A phenylalanine on a helix of the bacterial endoribonuclease YoeB sits in the middle of the site, where a strand and a helix of the 91-residue starting minibinder both reach it.

Target sequence: MRSIVFDPKAFQQFNTWAIEDKKVYQKIVKLINDILRQPFSGIGKPEPLKSNLSGYWSRRITDEHRLVYRVNDSEIIIISCKFHYDTLGF

Starting binder: SNIKYRIIFEPDPNSKDSKVKIKIEIIKSDSKKIEEAFKEAAERISKKLGVSVEVKDKNGNLILDVKGKRKSFFAYALAIYEELQKVEKEQ

All structures here are computed, and every verdict on binding comes from a prediction rather than a measurement.

That phenylalanine is target F11. The binder's first strand pairs with the target strand at I4 and F6, while its second helix lies against the helical surface around target F11, F14 and N15. Each step makes one mutation in the reference, the best design so far.

## Step 1: F73M

F73M, in the binder's second helix, gives a far poorer predicted binder. F73 rests against target I4, whereas the methionine variant cannot be placed reliably on the target. Both side chains are hydrophobic, so the ring's breadth and rigidity may be what matters.

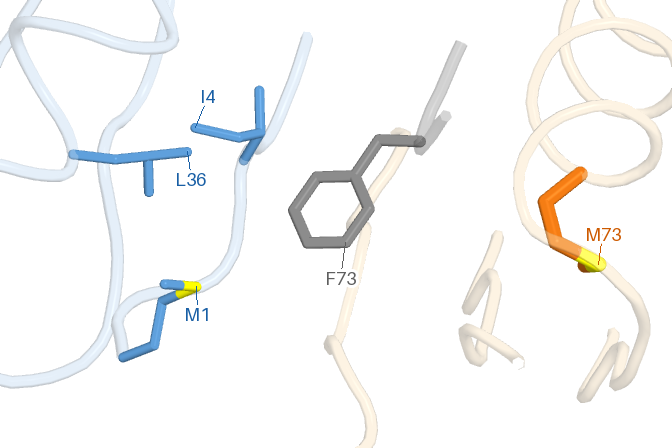
F73M overlaid on the reference pose, with the old side chain gray, the new one orange and target M1, I4 and L36 blue. In every panel, a dashed line is a polar contact in that particular model; the text goes by what most predictions agree on, which may be fewer bonds.

## Step 2: I8D

With I8D in the first strand, computed binding goes down sharply. The isoleucine covers target V5, and with aspartate no dependable complex emerges. A charged group is probably a poor partner for valine, and aspartate also tends to weaken strands.

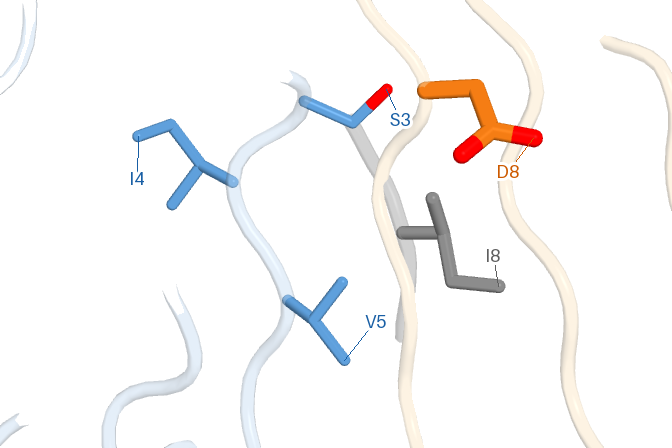
I8D overlaid on the reference pose beside target S3, I4 and V5.

## Step 3: A77L

The modelled interface deteriorates severely with A77L, in the second helix. The alanine's methyl group meets target F11, while leucine leaves the binding mode uncertain. The helix likely passes too close to the target here to admit a larger side chain.

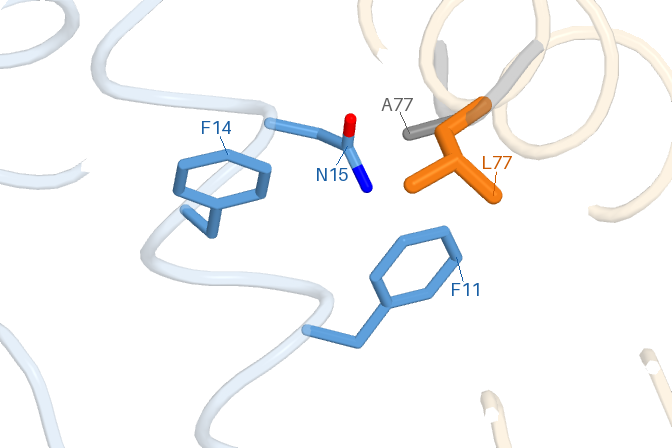
A77L with target F11, F14 and N15.

## Step 4: F9V

F9V, in the first strand, leaves computed binding about the same and is not adopted. Valine gives up the ring's contacts with target F6 and F11 but retains the backbone hydrogen bond to target I4. This suggests that the position contributes mainly through strand pairing, which valine supports well.

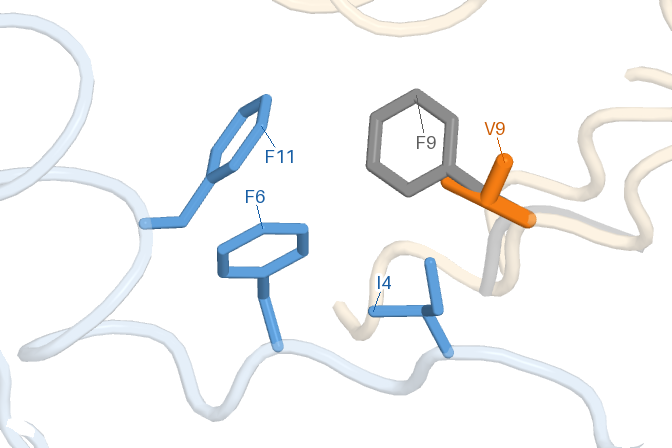
F9V with target I4, F6 and F11.

## Step 5: V20P

V20P, in the second strand, yields a better predicted binder and becomes the reference. Neither residue has a lasting contact with the target, so contacts do not explain the gain. Proline might help by restricting the binder's own backbone.

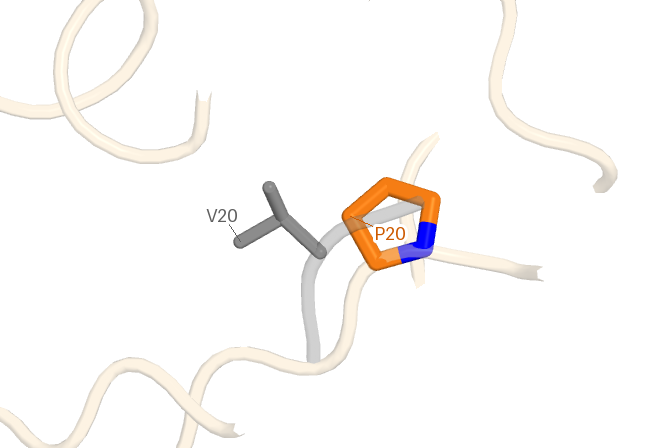
V20P, with no target residue near enough to show.

## Step 6: I7W

Computed binding goes down steeply with I7W, in the first strand. Isoleucine touches target F11 and makes a backbone hydrogen bond with target F6. Tryptophan lies against both residues, but that bond disappears, as does the contact of binder F74 with target F6. The bulky indole plausibly wedges the paired strands apart.

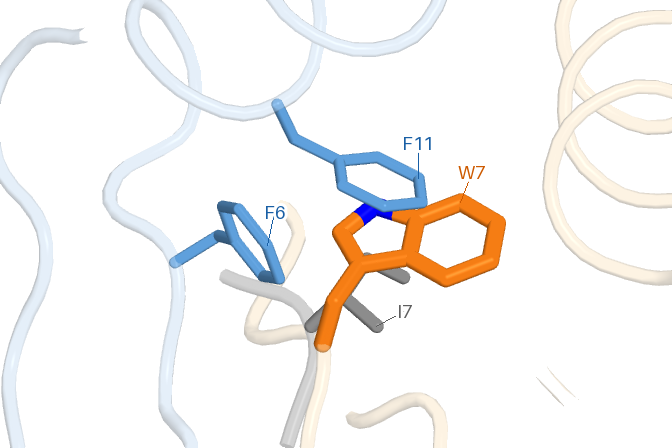
I7W beside target F6 and F11.

## Step 7: P11W

P11W, toward the end of the first strand, makes a much poorer predicted binder. Proline nestles against target M1, R2 and S3, whereas the tryptophan variant finds no convincing placement. The compact, rigid proline may shape the strand to fit the target's N-terminus.

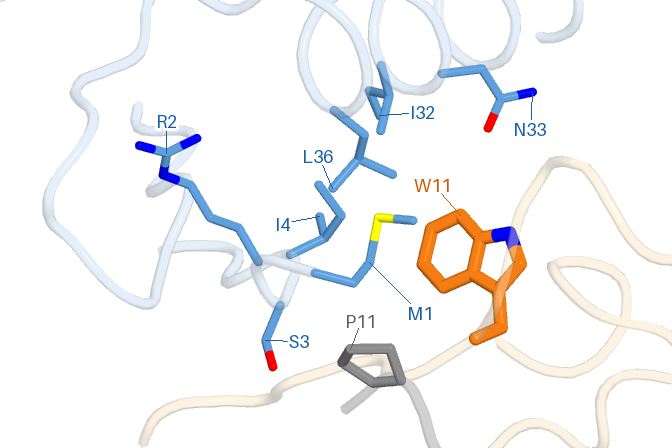
P11W with target residues including M1, R2, S3 and I4.

## Step 8: A77N

With A77N in the second helix, the modelled interface deteriorates greatly. In this reference, alanine only grazes target F11, F14 and N15, while asparagine forms hydrogen bonds to target N15 and Y25. Those bonds apparently cannot repay the cost of fitting a larger, polar group beside the aromatic rings.

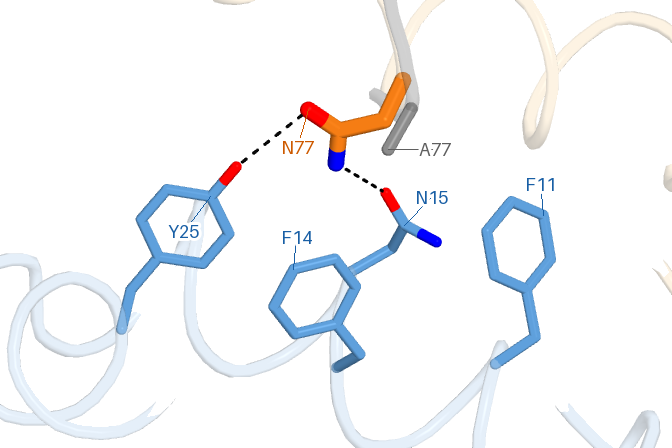
A77N among target F11, F14, N15 and Y25.

## Step 9: L78K

L78K, in the second helix, sends computed binding far down. Lysine keeps the backbone hydrogen bond to target N15 but loses leucine's packing against N15 and I19. Binder F74 also leaves target F6, F14 and I32, while binder F73 picks up target F6, F14 and V29. This exchange suggests that the helix shifts once the leucine is gone.

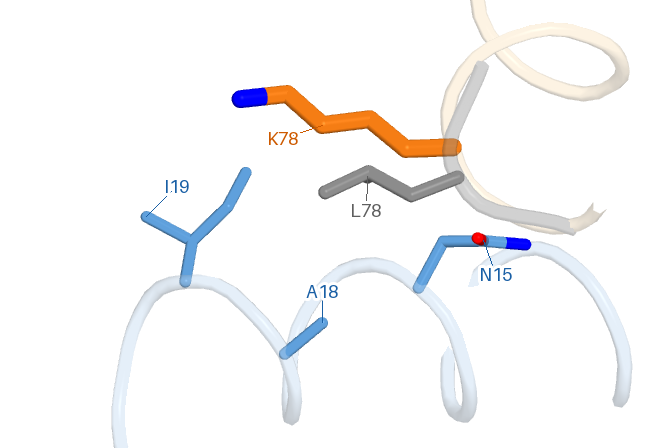
L78K with target N15, A18 and I19.

## Step 10: S29G

The modelled interface improves with the loop mutation S29G, which joins V20P in the reference. Neither serine nor glycine engages the target consistently. Glycine may let the loop turn more easily, though the contacts offer no explanation.

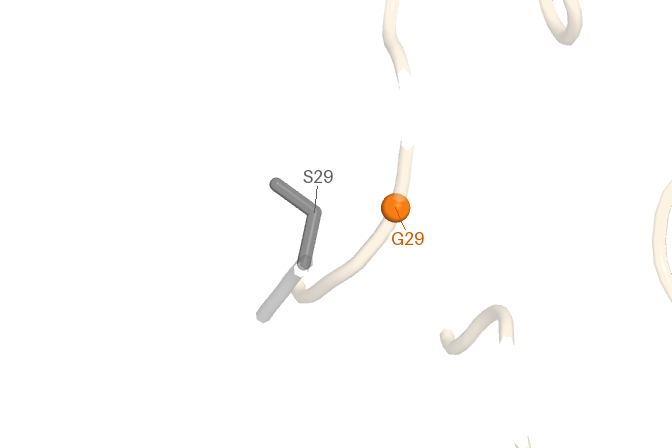
S29G, with no target residue within drawing range.

## Step 11: A77P

A77P produces a far poorer predicted binder. The reference alanine sits against target F11, but with proline the complex has no well-defined arrangement. Proline lacks the amide hydrogen that a helix uses for bonding, so it probably distorts the second helix as well as adding bulk at a tight spot.

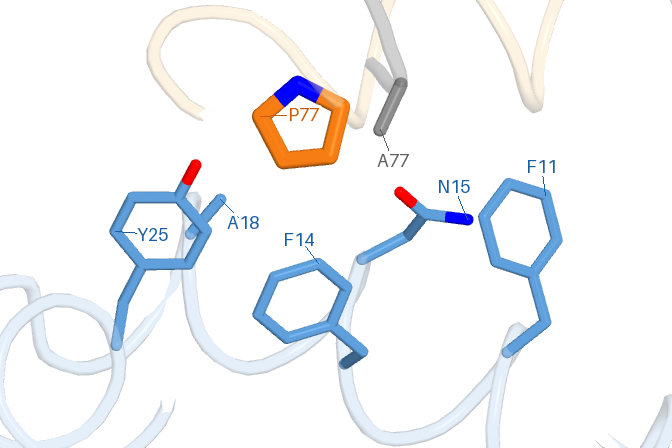
A77P with target F11, F14, N15, A18 and Y25.

## Step 12: Y81T

Computed binding goes down heavily with Y81T, further along the second helix. Tyrosine spreads over target F11, Q12 and N15, and the threonine variant cannot be positioned with confidence. A short, branched side chain is unlikely to span that surface and is also less suited to a helix.

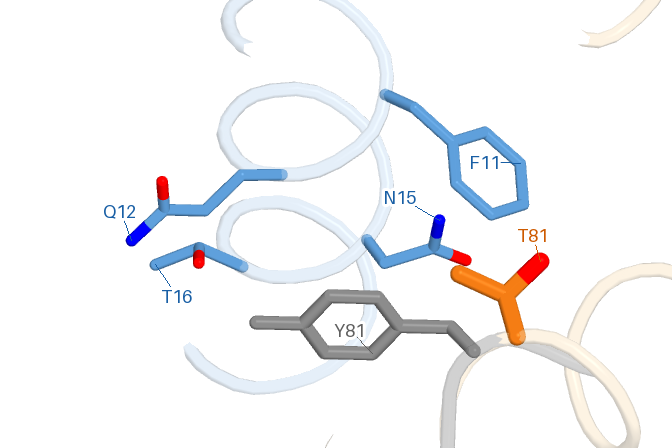
Y81T overlaid on the reference pose beside target F11, Q12, N15 and T16.

## Step 13: Y5F

Y5F, early in the first strand, gives a poorer predicted binder. Tyrosine leans on target F11, whereas phenylalanine only brushes target F6, D7 and P8. The hydroxyl may help position the ring, although it shows no hydrogen bond to the target.

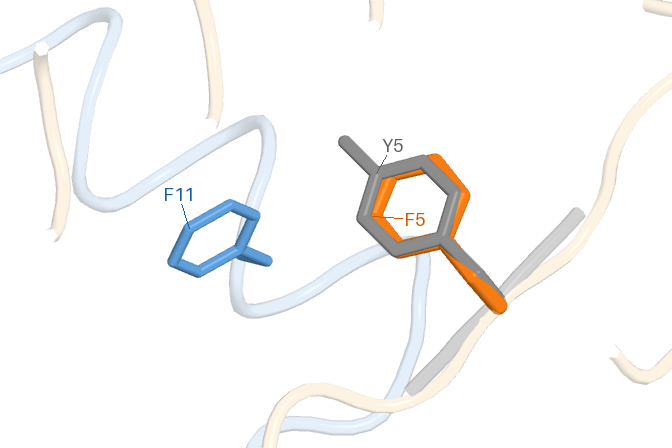
Y5F beside target F11.

## Step 14: L78P

The modelled interface deteriorates with L78P. Leucine lies across target N15 and I19, while proline makes only glancing contact with target N15, A18 and Y25. As with lysine, the hydrophobic contact with target I19 is lost, which may be the shared cause. Proline could also strain the second helix.

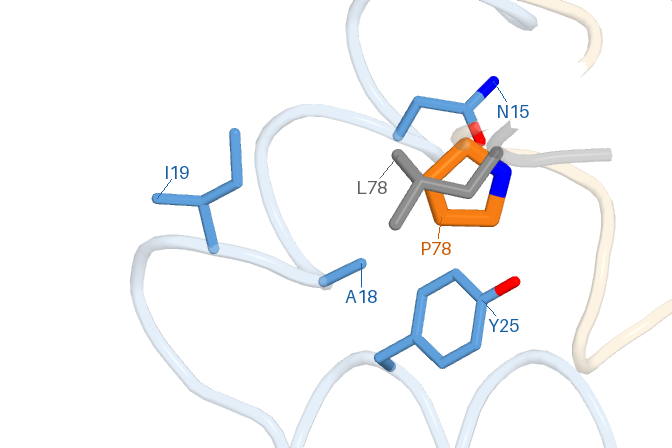
L78P with target N15, A18, I19 and Y25.

## Step 15: P11I

With P11I, computed binding goes down. The reference proline contacts target M1 and R2, but isoleucine holds no persistent contact with the target. Together with the tryptophan result, this suggests that hydrophobicity cannot stand in for proline's shape at this end of the strand.

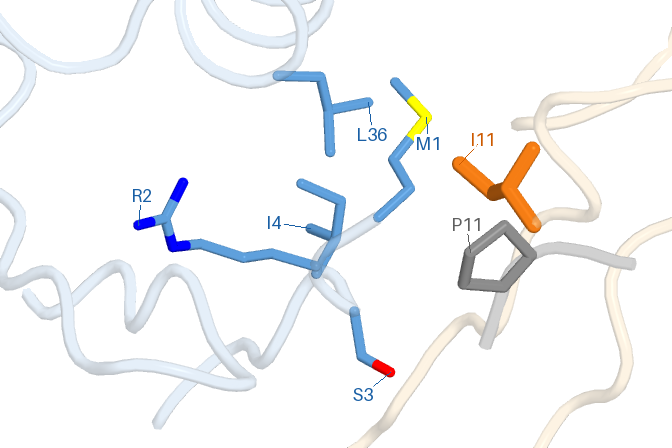
P11I near target M1, R2, S3, I4 and L36.

## Step 16: A77V

A77V makes a much poorer predicted binder. Valine still meets target F11, binder R6 switches its salt bridge from target D7 to E75, and binder F9 gains packing against target I4. These changes do not clearly explain so large a drop. Since leucine, asparagine and proline also fare badly, limited room is the simplest inference.

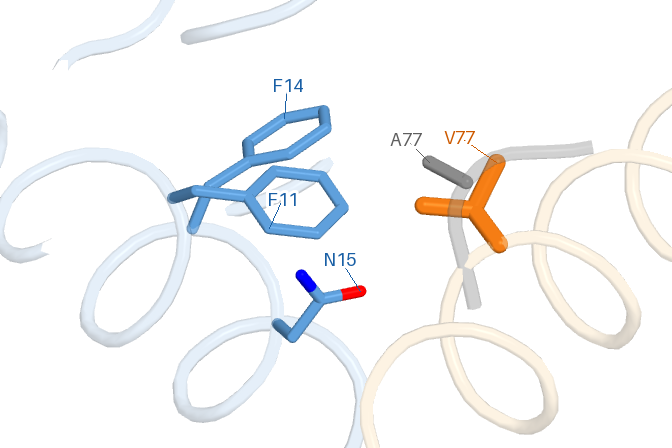
A77V with target F11, F14 and N15.

## Step 17: A42G

Computed binding goes up with A42G, in the first helix, and the mutation is carried forward. Position 42 has no stable contact with the target before or after, but binder A77 now also rests against target F14. Removing the methyl group may let the binder's helices settle differently, an indirect effect at most.

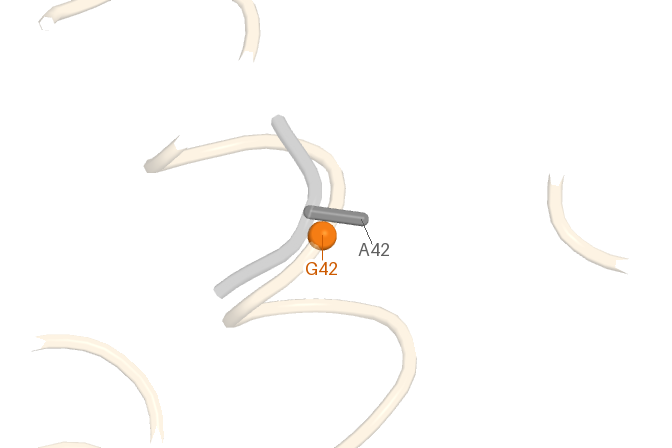
A42G, with no target residue close enough to appear.

## Step 18: Y5W

The modelled interface deteriorates sharply with Y5W. Tryptophan keeps the contact with target F11 and reaches target P8, but binder I27 loses its own contact with P8. Binder R6 trades target D7 for E75, and the backbone hydrogen bond from binder F74 to target Y25 is lost. The larger ring seems to win its place by disturbing the surrounding fit.

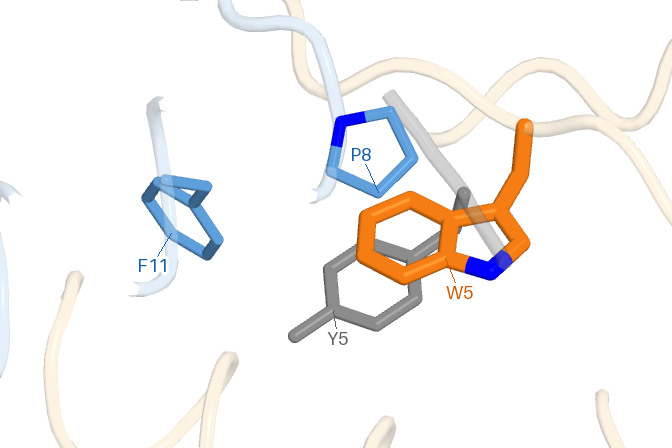
Y5W beside target P8 and F11.

## Step 19: F73V

F73V results in a far poorer predicted binder. Phenylalanine covers target I4, while the valine variant has no trustworthy bound arrangement. Neither flexible methionine nor short, branched valine replaces it, which points to a need for a broad ring at this part of the second helix.

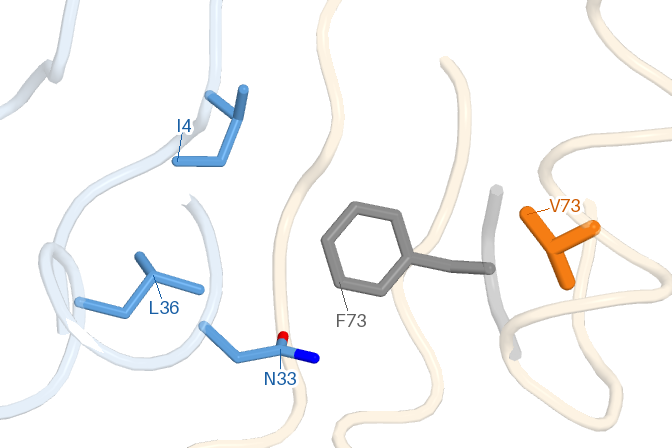
F73V with target I4, N33 and L36.

## The final design and what the target favors

The best design combines V20P+S29G+A42G and is a far better predicted binder than the start, with a confidently modelled interface.

Final binder: SNIKYRIIFEPDPNSKDSKPKIKIEIIKGDSKKIEEAFKEAGERISKKLGVSVEVKDKNGNLILDVKGKRKSFFAYALAIYEELQKVEKEQ

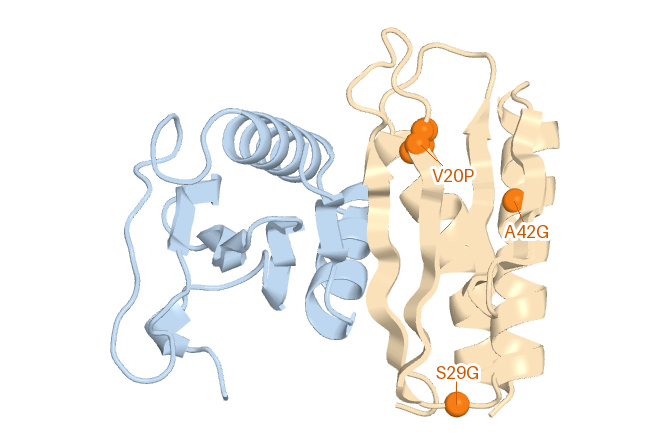
The final complex, with the target pale blue, the binder pale orange and the V20P+S29G+A42G positions as orange spheres.

The predictions favor a binder strand paired with the target's, through backbone hydrogen bonds from binder I7 to target F6 and from binder F9 to target I4. Along that strand they favor tyrosine at 5, a moderately sized hydrophobic residue at 7, a nonpolar residue at 8 over target V5, and proline at 11 against target M1. Position 9 accepts valine as well as phenylalanine. Binder R6 pairs with target D7, though no step tests it directly.

On the second helix, they favor phenylalanine at 73 against target I4, alanine at 77 against target F11 and F14, leucine at 78 reaching target I19, and tyrosine at 81 across target F11, Q12 and N15. Binder F74, also untested, sits among target I4, F6, F14, V29 and I32, a setting suited to a large hydrophobic ring.

The predictions argue against enlarging binder position 77, putting tryptophan at 5, 7 or 11, placing charge at 8 or 78, introducing proline at 77 or 78, or removing the rings at 73 and 81. Every gain in computed binding comes from a position without sustained target contact, so they favor preserving the contact face and adjusting the scaffold behind it.